The binder covered a stretch of loop, the edge of a strand and parts of the neighbouring helices on its target, a *Lawsonia intracellularis* protein identified only as NA. This surface mixed exposed backbone and charged side chains with a hydrophobic patch. The binder was an antibody Fv.

Target sequence: MSSQYFQQIMEDFFKELGIESYKQPELTYVLTAQDFGEIIIAEQPTQWVTLLAQIGEKPFDSSILWYQDILIENSLLDKATPKPSLGLIGKTLIQNAQLPLEYLTLQLLKQWIEFFLKIAVENQKRFIVNWKENV

Starting design: VH: QVQLVQSGAEVKKPGASVKVSCKASGYTFTSHYMNWVRQAPGQGLEWMGNIDPSSGTTNYNEKFKNRVTMTRDTSTSTVYMELSSLRSEDTAVYYCARKRNNALAYWGQGTLVTVSS VL: DIVMTQSPDSLAVSLGERATINCKSSQSLLISLINRNVLTWYQQKPGQPPKLLIYWASTRASGVPDRFSGSGSGTDFTLTISSLQAEDVAVYYCQNSKISNQTFGGGTKVEIK

Computed backbone of the complex, before any changes:
């Protein structure tokens, strides 16, 4: 069960965007961006807000080096801001990030989603669309 | 399959109230807002407001804000739109409609409300 | 409130010819974060509810023929019927589909010349 504070922030967020919120039974919110796809926003676990996105499927012609580069990417932190983590569900590359709910404001959520989307598009280009093996 | 089924036509006198129902099926009722749109004979479309069935939160068109009330019953998956202090210019077909991709993709069959002396 | 101005009010077009309907909003309908315009087009025939044609300004709804297209961004939008068919005789509406204070254009009646 998500908190009333999370629900209030999310409803304020969708209202400011000017679109109706779409929520699943677990109060999981879905945002769709034209240049990427769906972002899932949920309070999971309790008192934490999670962003989740599917980046894409492992390229057909990629090797073990694809997995290696993903792991290397996760080992390096962006100098300026928290960097979303990459993970796998089967051959699907996933991007996720979390913040404590108590720190979340509407303004921070907007900036966080904007950054998360920017990184998601970059990861899609690098690891899916334009993947090139390093020799 | 998404279906929106509205209550039947109503005839009312000026000053009365009308309450139109819209029963939803084929989707999770509390996941989506329900919108109300009306159309006077020979006229264009007019958005009246919406309701979030999960919380009961409403957004009303300022034109109707003092006369419209939208409610829901989650146990029956039904939304209601009540319009009070009816005038002859409120004669219209009243639609409930649900969005997909931020567009009104699913419409009820419409409920004709006639206000005449 | 966002005012939606549709032009022309009516339009007579020969079968197979191009029909063009314009819609202008008093404020930008672009949501920068998701790069989407909250502008929707509907077709309505007598005695029927409106039918969704185009959402997000330019995306055709399922089952809508390729001759229908939407374009524009920000404040200026266009619905084009590339080759008018007999079944396209209807009234067309644009809509500011923001969650609150949603507004429709006045409608454009399309007829065969």
């Amino acid at each position: 069960m998500s908190s009333q504070y999370f629900q209030q922030i999310m409803e304020d967020f969708f209202k400011e965007l000017g679109i109706e919120s779409y929520k699943q039974p677990e109060l999981t919110y879905v945002l769709t961006a034209q240049d990427f796809g769906e972002i899932i926003i949920a309070e999971q676990p309790t008192q934490w807000v999670t962003l989740l996105a599917q980046i894409g499927e492992k390229p057909f012609d990629s090797s073990i080096l694809w997995y290696q580069d993903i792991l290397i990417e996760n080992s390096l932190l962006d100098k300026a801001t928290p960097k979303p983590s990459l993970g796998l569900i089967g051959k699907t590359l996933i991007q996720n990030a979390q913040l404590p709910l108590e720190y979340l404001t509407l303004q921070l959520l907007k900036q966080w989603i904007e950054f998360f989307l920017k990184i998601a598009v970059e990861n899609q280009k690098r690891f899916i669309v334009n993947w090139k093996e390093n020799v | 399959q998404v279906q929106l089924v509205q209550s039947g036509a109503e005839v009312k006198k000026p000053g009365a109230s009308v309450k139109v129902s819209c029963k939803a099926s084929g989707y999770t009722f509390t996941s989506h807002y329900m919108n109300w749109v009306r159309q006077a004979p020979g006229q264009g479309l007019e958005w009246m407001g919406n309701i979030d069935p999960s919380s009961g939160t409403t957004n009303y068109n300022e034109k109707f804000k003092n006369r419209v009330t939208m409610t829901r019953d989650t146990s029956t998956s039904t939304v209601y739109m009540e319009l009070s202090s009816l005038r002859s210019e409120d004669t219209a077909v009243y639609y409930c409609a649900r969005k997909r991709n931020n567009a009104l993709a699913y419409w009820g069959q419409g409920t004709l409300v006639t206000v005449s002396s | 409130d966002i005012v939606m101005t549709q032009s022309p009010d009516s339009l007579a077009v020969s079968l197979g010819e191009r029909a063009t309907i314009n819609c202008k909003s008093s404020q930008s309908l672009l949501i920068s974060l998701i790069n989407r315009n909250v502008l929707t087009w509907y077709q309505q025939k007598p005695g029927q509810p409106p039918k969704l044609l185009i959402y997000w300004a330019s995306t055709r709804a399922s089952g809508v023929p390729d001759r229908f297209s939407g374009s524009g961004s920000g404040t200026d939008f266009t619905l084009t019927i590339s080759s008018l068919q007999a079944e396209d005789v209807a009234v067309y509406y644009c809509q500011n589909s923001k969650i609150s204070n949603q507004t429709f254009g006045g409608g454009t009646k399309v007829e065969i010349k």

All structures and binding effects here were computed and would need confirming by experiment. Numbering runs sequentially along each chain. Binder residues are marked heavy or light, and unmarked residues belong to the target. Each trial was made on the working design, the best so far, and compared with it.

Trial 1 put phenylalanine in place of heavy His32, which lay against Tyr22, and aspartate in place of heavy Tyr33, which hydrogen-bonded to Glu11 and rested on Glu20. With these substitutions, the binder was predicted to bind far more loosely. No reliable pose emerged, but a carboxylate near two glutamates could well have been repelled.

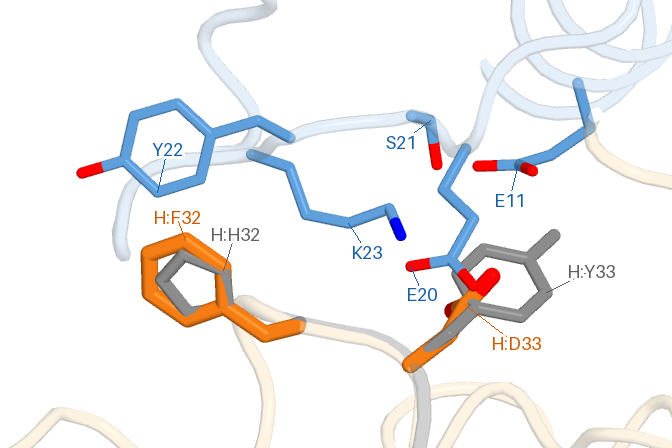
Aspartate at heavy 33 and phenylalanine at heavy 32, laid onto the earlier pose near Glu11, Glu20 and Tyr22, with old side chains gray, new ones orange and target residues blue. In every panel, a dashed line is a polar contact in that particular model; the text goes by what most predictions agree on, which may be fewer bonds.

Trial 2 placed threonine at both heavy Tyr33 and heavy Lys99, each of which touched Glu20. The computed outcome was a large loss of binding. The variant could not be placed with confidence. Two short side chains may have left Glu20 without cover or a nearby positive charge.

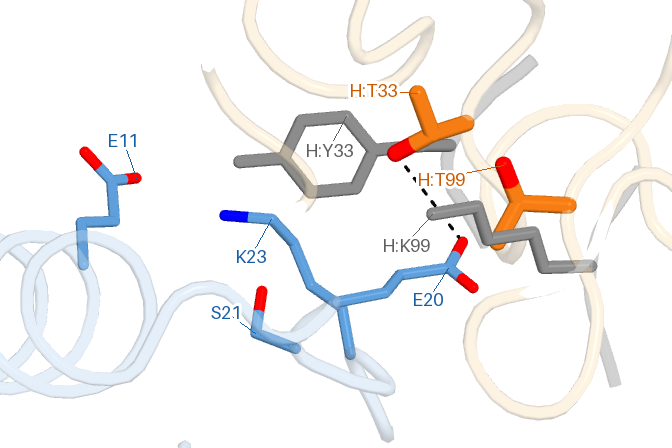
Threonine at heavy 33 and heavy 99, with Glu11, Glu20 and Lys23.

Trial 3 introduced lysine in place of heavy Tyr33 and tryptophan in place of heavy Ser31, which touched Tyr22 and hydrogen-bonded to the Lys23 backbone. The modelled complex was likely far looser. Its pose was uncertain, though tryptophan may have been too bulky so near the target's backbone.

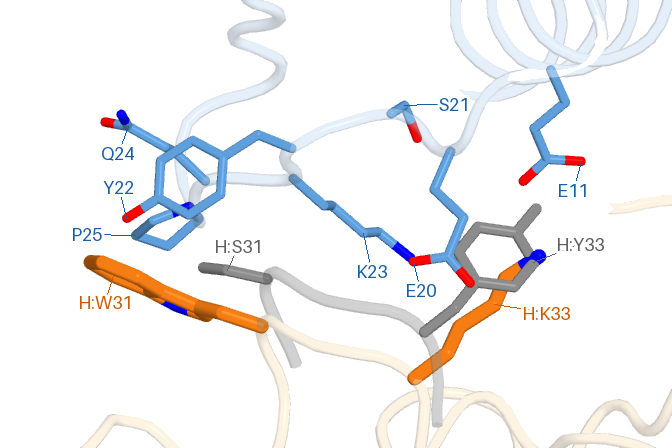
Tryptophan at heavy 31 and lysine at heavy 33, beside Glu11 and the loop from Glu20 to Pro25.

Trial 4 put tyrosine in place of heavy His32, beside Tyr22, and asparagine in place of light Arg36, which leaned on Gln34. The pair was predicted to make the binder far superior, and this became the working design. Heavy Tyr32 kept the contact with Tyr22 and added a hydrogen bond. Light Asn36 bonded to the backbone of Thr32 and Gln34, while light Trp56 gained contact with both, including a backbone hydrogen bond to Gln34. A short amide probably fitted the strand edge better than arginine, although neither substitution was tested alone.

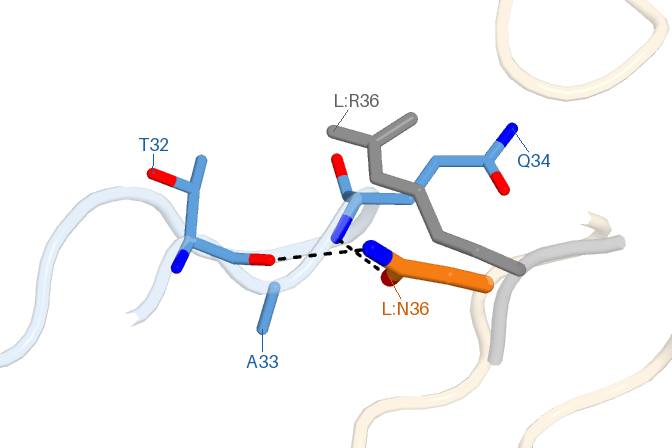
Asparagine in place of light Arg36, with Thr32, Ala33 and Gln34.

Trial 5 tried valine in place of light Trp56, which lay on Thr32 and Gln34, and asparagine in place of heavy Asp52, which formed a salt bridge with Lys23 but sat near the like-charged Glu11. The predicted result was a large loss of binding, with no dependable pose. Giving up the salt bridge and the broad ring perhaps outweighed any relief of repulsion.

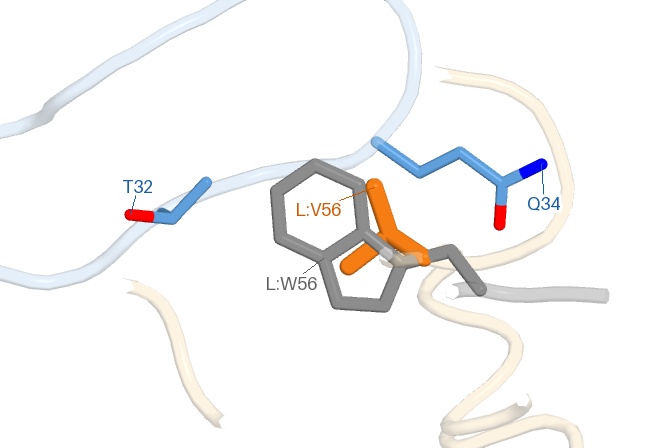
Valine in place of light Trp56, with Thr32 and Gln34.

Trial 6 restored histidine at heavy Tyr32 and arginine at light Asn36, the residues bonded to Tyr22 and the strand backbone. It also put aspartate in place of heavy Ser54, which touched Lys23. Predicted affinity was far lower. Heavy Asp54 made a salt bridge with Lys23, but the hydrogen bonds gained in trial 4 disappeared, and the new charge pair apparently could not compensate.

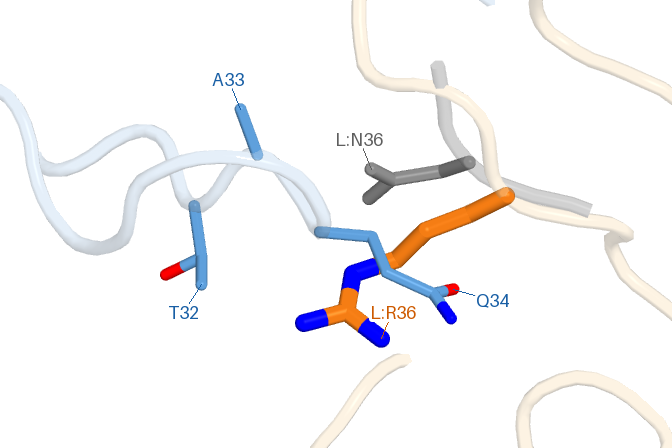
Arginine in place of light Asn36, with Thr32, Ala33 and Gln34.

Trial 7 put asparagine in place of heavy Lys99, by now salt-bridged to Glu20, and tyrosine in place of light Trp56, against Thr32 and Gln34. Once these were made, the binder was expected to hold the target far more loosely. No trustworthy pose was found. Either the missing charge or the smaller ring could have been responsible.

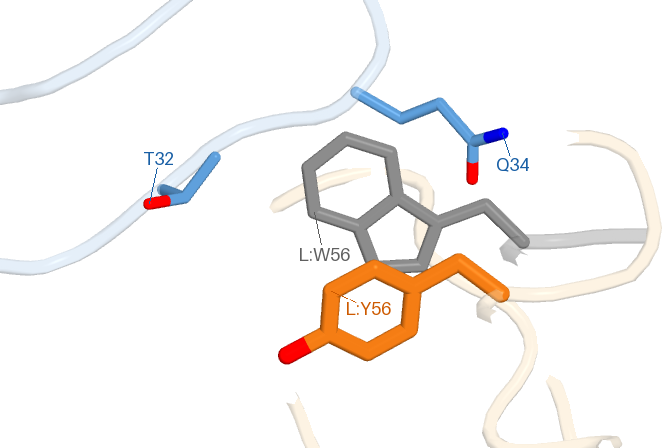
Tyrosine in place of light Trp56, with Thr32 and Gln34.

Trial 8 combined proline in place of heavy Tyr33, which rested on Glu20, threonine in place of heavy Asn50, which grazed Glu20, and alanine in place of light Ser58, which hydrogen-bonded to Gln34. The outcome was a large predicted loss. Both heavy positions kept their Glu20 contacts, but alanine could not make the bond to Gln34. Heavy Ser31 also lost its contact with Tyr22, and heavy Tyr32 its hydrogen bond, suggesting that proline had disturbed their loop.

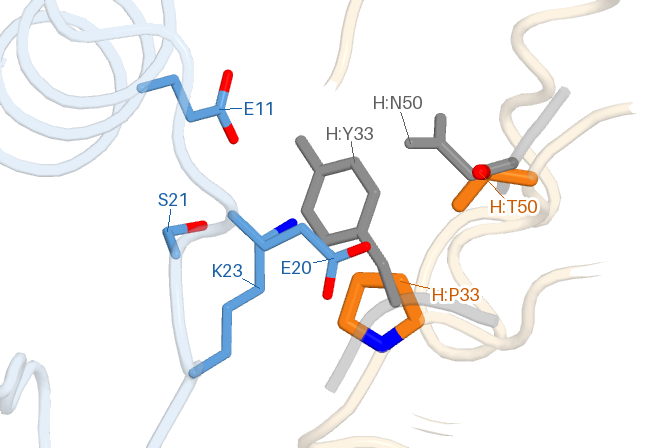
Proline at heavy 33 and threonine at heavy 50, with Glu11, Glu20 and Lys23.

Trial 9 put glutamine in place of heavy Thr30, which only brushed Lys23, and leucine in place of heavy Ser31, which touched Tyr22 and bonded to the Lys23 backbone through both main chain and side chain. This complex was modelled as far looser, and its arrangement remained unresolved. Leucine, like tryptophan, added bulk and lacked the hydroxyl that probably helped secure the loop.

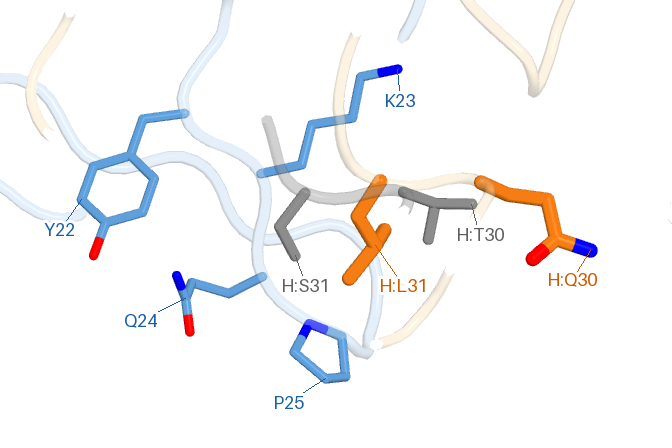
Leucine at heavy 31 and glutamine at heavy 30, beside Tyr22 to Pro25.

Trial 10 introduced leucine in place of heavy Lys99, the partner of Glu20, and glutamate in place of light Asn36, at the strand edge. Proline went in place of light Ile99, which lay along Gly18 to Glu20 and made a backbone hydrogen bond with Gly18. The set was predicted to make the binder far inferior. There was no credible pose, but each change threatened a polar contact: leucine has no charge, a glutamate side chain cannot donate a hydrogen bond, and proline lacks a backbone NH.

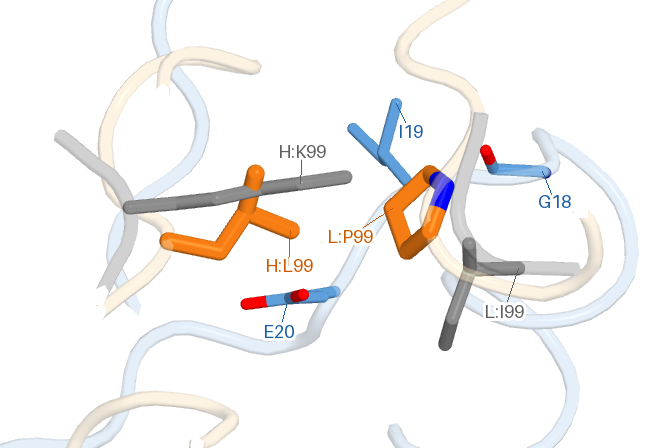
Proline at light 99 and leucine at heavy 99, laid onto the earlier pose beside Gly18, Ile19 and Glu20.

Trial 11 put asparagine in place of heavy Ser54, against Lys23, leucine in place of light Asn35, which hydrogen-bonded to the target's Asp35, and serine in place of light Ile99, along Gly18 to Glu20. The computed result was a gain in binding, and this became the working design. Heavy Asn54 still touched Lys23, light Leu35 only skimmed Gln34, and light Ser99 kept the backbone bond to Gly18. New hydrogen bonds joined heavy Asn50 to Glu20 and light Asn37 to Gln34, while heavy Asn102 left Ile19 and light Ser58 lost its bond to Gln34. The interface may have settled differently, but these exchanges did not single out a cause.

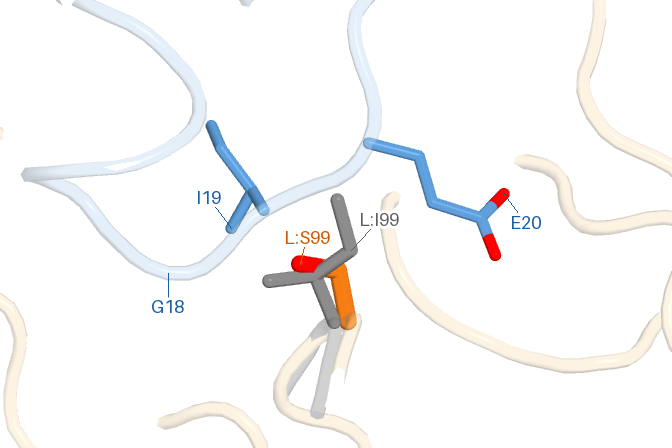
Serine in place of light Ile99, with Gly18, Ile19 and Glu20.

Trial 12 tried phenylalanine in place of heavy Ser31, at Tyr22 and the Lys23 backbone, and glutamate in place of light Ser99, along Gly18 to Glu20. Modelled affinity was far lower. Heavy Phe31 lay against Lys23, Gln24 and Pro25 but made neither of serine's hydrogen bonds. Light Glu99 kept the existing contacts while bringing negative charge near Glu20. Both effects plausibly hurt.

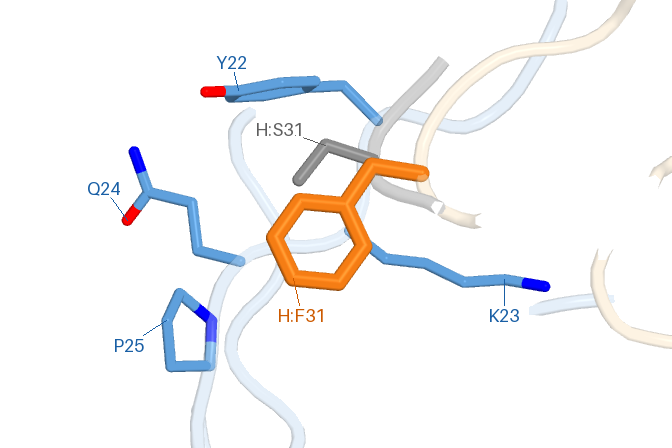
Phenylalanine in place of heavy Ser31, with Tyr22, Lys23, Gln24 and Pro25.

Trial 13 put phenylalanine in place of heavy Tyr32, bonded to Tyr22, glutamine in place of light Asn36, bonded to the strand backbone, and valine in place of light Ser99, beside Ile19 and Glu20. With these changes, predicted binding was far looser, and no convincing pose formed. The missing tyrosine hydroxyl and the longer amide were likelier causes than valine, since light 99 had already accommodated isoleucine.

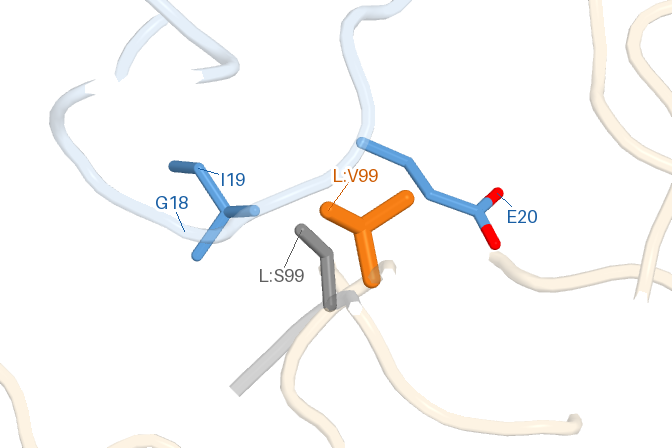
Valine in place of light Ser99, with Gly18, Ile19 and Glu20.

Trial 14 returned histidine to heavy Tyr32, the partner of Tyr22, and asparagine to light Leu35, at the fringe of Gln34. It also put glutamine in place of light Lys98, which hardly reached Gly18. The outcome was a predicted loss of binding. Light Asn35 regained its bond to Asp35, heavy Asn102 again met Ile19, and light Gln98 stayed peripheral. However, heavy His32 made no hydrogen bond to Tyr22 and light Asn37 lost its bond to Gln34, which probably mattered more.

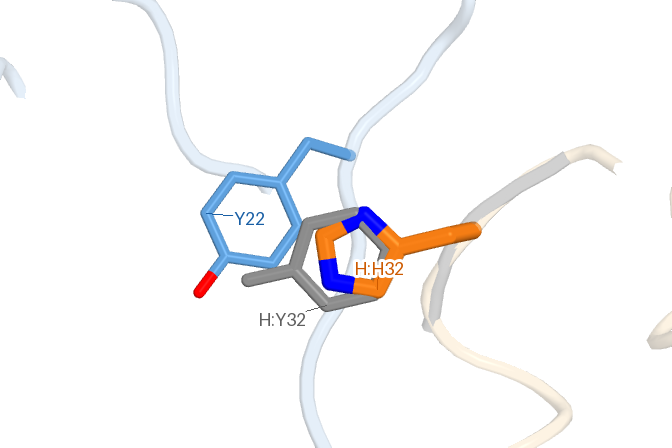
Histidine in place of heavy Tyr32, with Tyr22.

The best design was that of trial 11, carrying heavy Tyr32 and Asn54 with light Leu35, Asn36 and Ser99. It was predicted to bind far better than the start, with moderate confidence in the modelled interface.

Final design: VH: QVQLVQSGAEVKKPGASVKVSCKASGYTFTSYYMNWVRQAPGQGLEWMGNIDPNSGTTNYNEKFKNRVTMTRDTSTSTVYMELSSLRSEDTAVYYCARKRNNALAYWGQGTLVTVSS VL: DIVMTQSPDSLAVSLGERATINCKSSQSLLISLILNNVLTWYQQKPGQPPKLLIYWASTRASGVPDRFSGSGSGTDFTLTISSLQAEDVAVYYCQNSKSSNQTFGGGTKVEIK

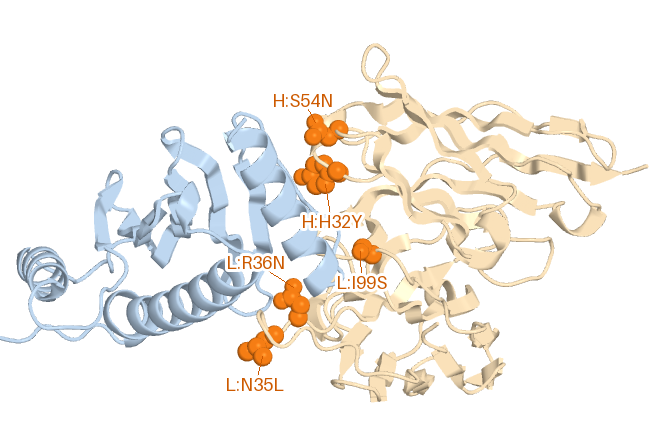
The whole final complex, with the target pale blue, the binder pale orange and side chains that differ from the start as orange spheres.

Because substitutions always came in groups, the preferences at single positions remain inferences. Along the target's loop, the predictions favored a small hydroxyl at heavy 31 for the Lys23 backbone, a hydrogen-bonding aromatic at heavy 32 for Tyr22, and aspartate at heavy 52 for the Lys23 charge. Around Glu20 they favored heavy Tyr33, the positive heavy Lys99, and the amides of heavy Asn35 and Asn50. Light 99 held Gly18 through its backbone, with serine or isoleucine as the side chain.

At the strand edge, they favored a short amide at light 36 and tryptophan at light 56, facing Thr32 and Gln34. Light Ile31, Leu33 and Ile34 covered the hydrophobic patch of Phe13, Leu17, Leu31, Ile113 and Leu117, but were never varied. The predictions argued against bulk at heavy 31, longer side chains at light 36, removing the charge of heavy Lys99, proline at heavy 33 or light 99, and acidic residues facing Glu20.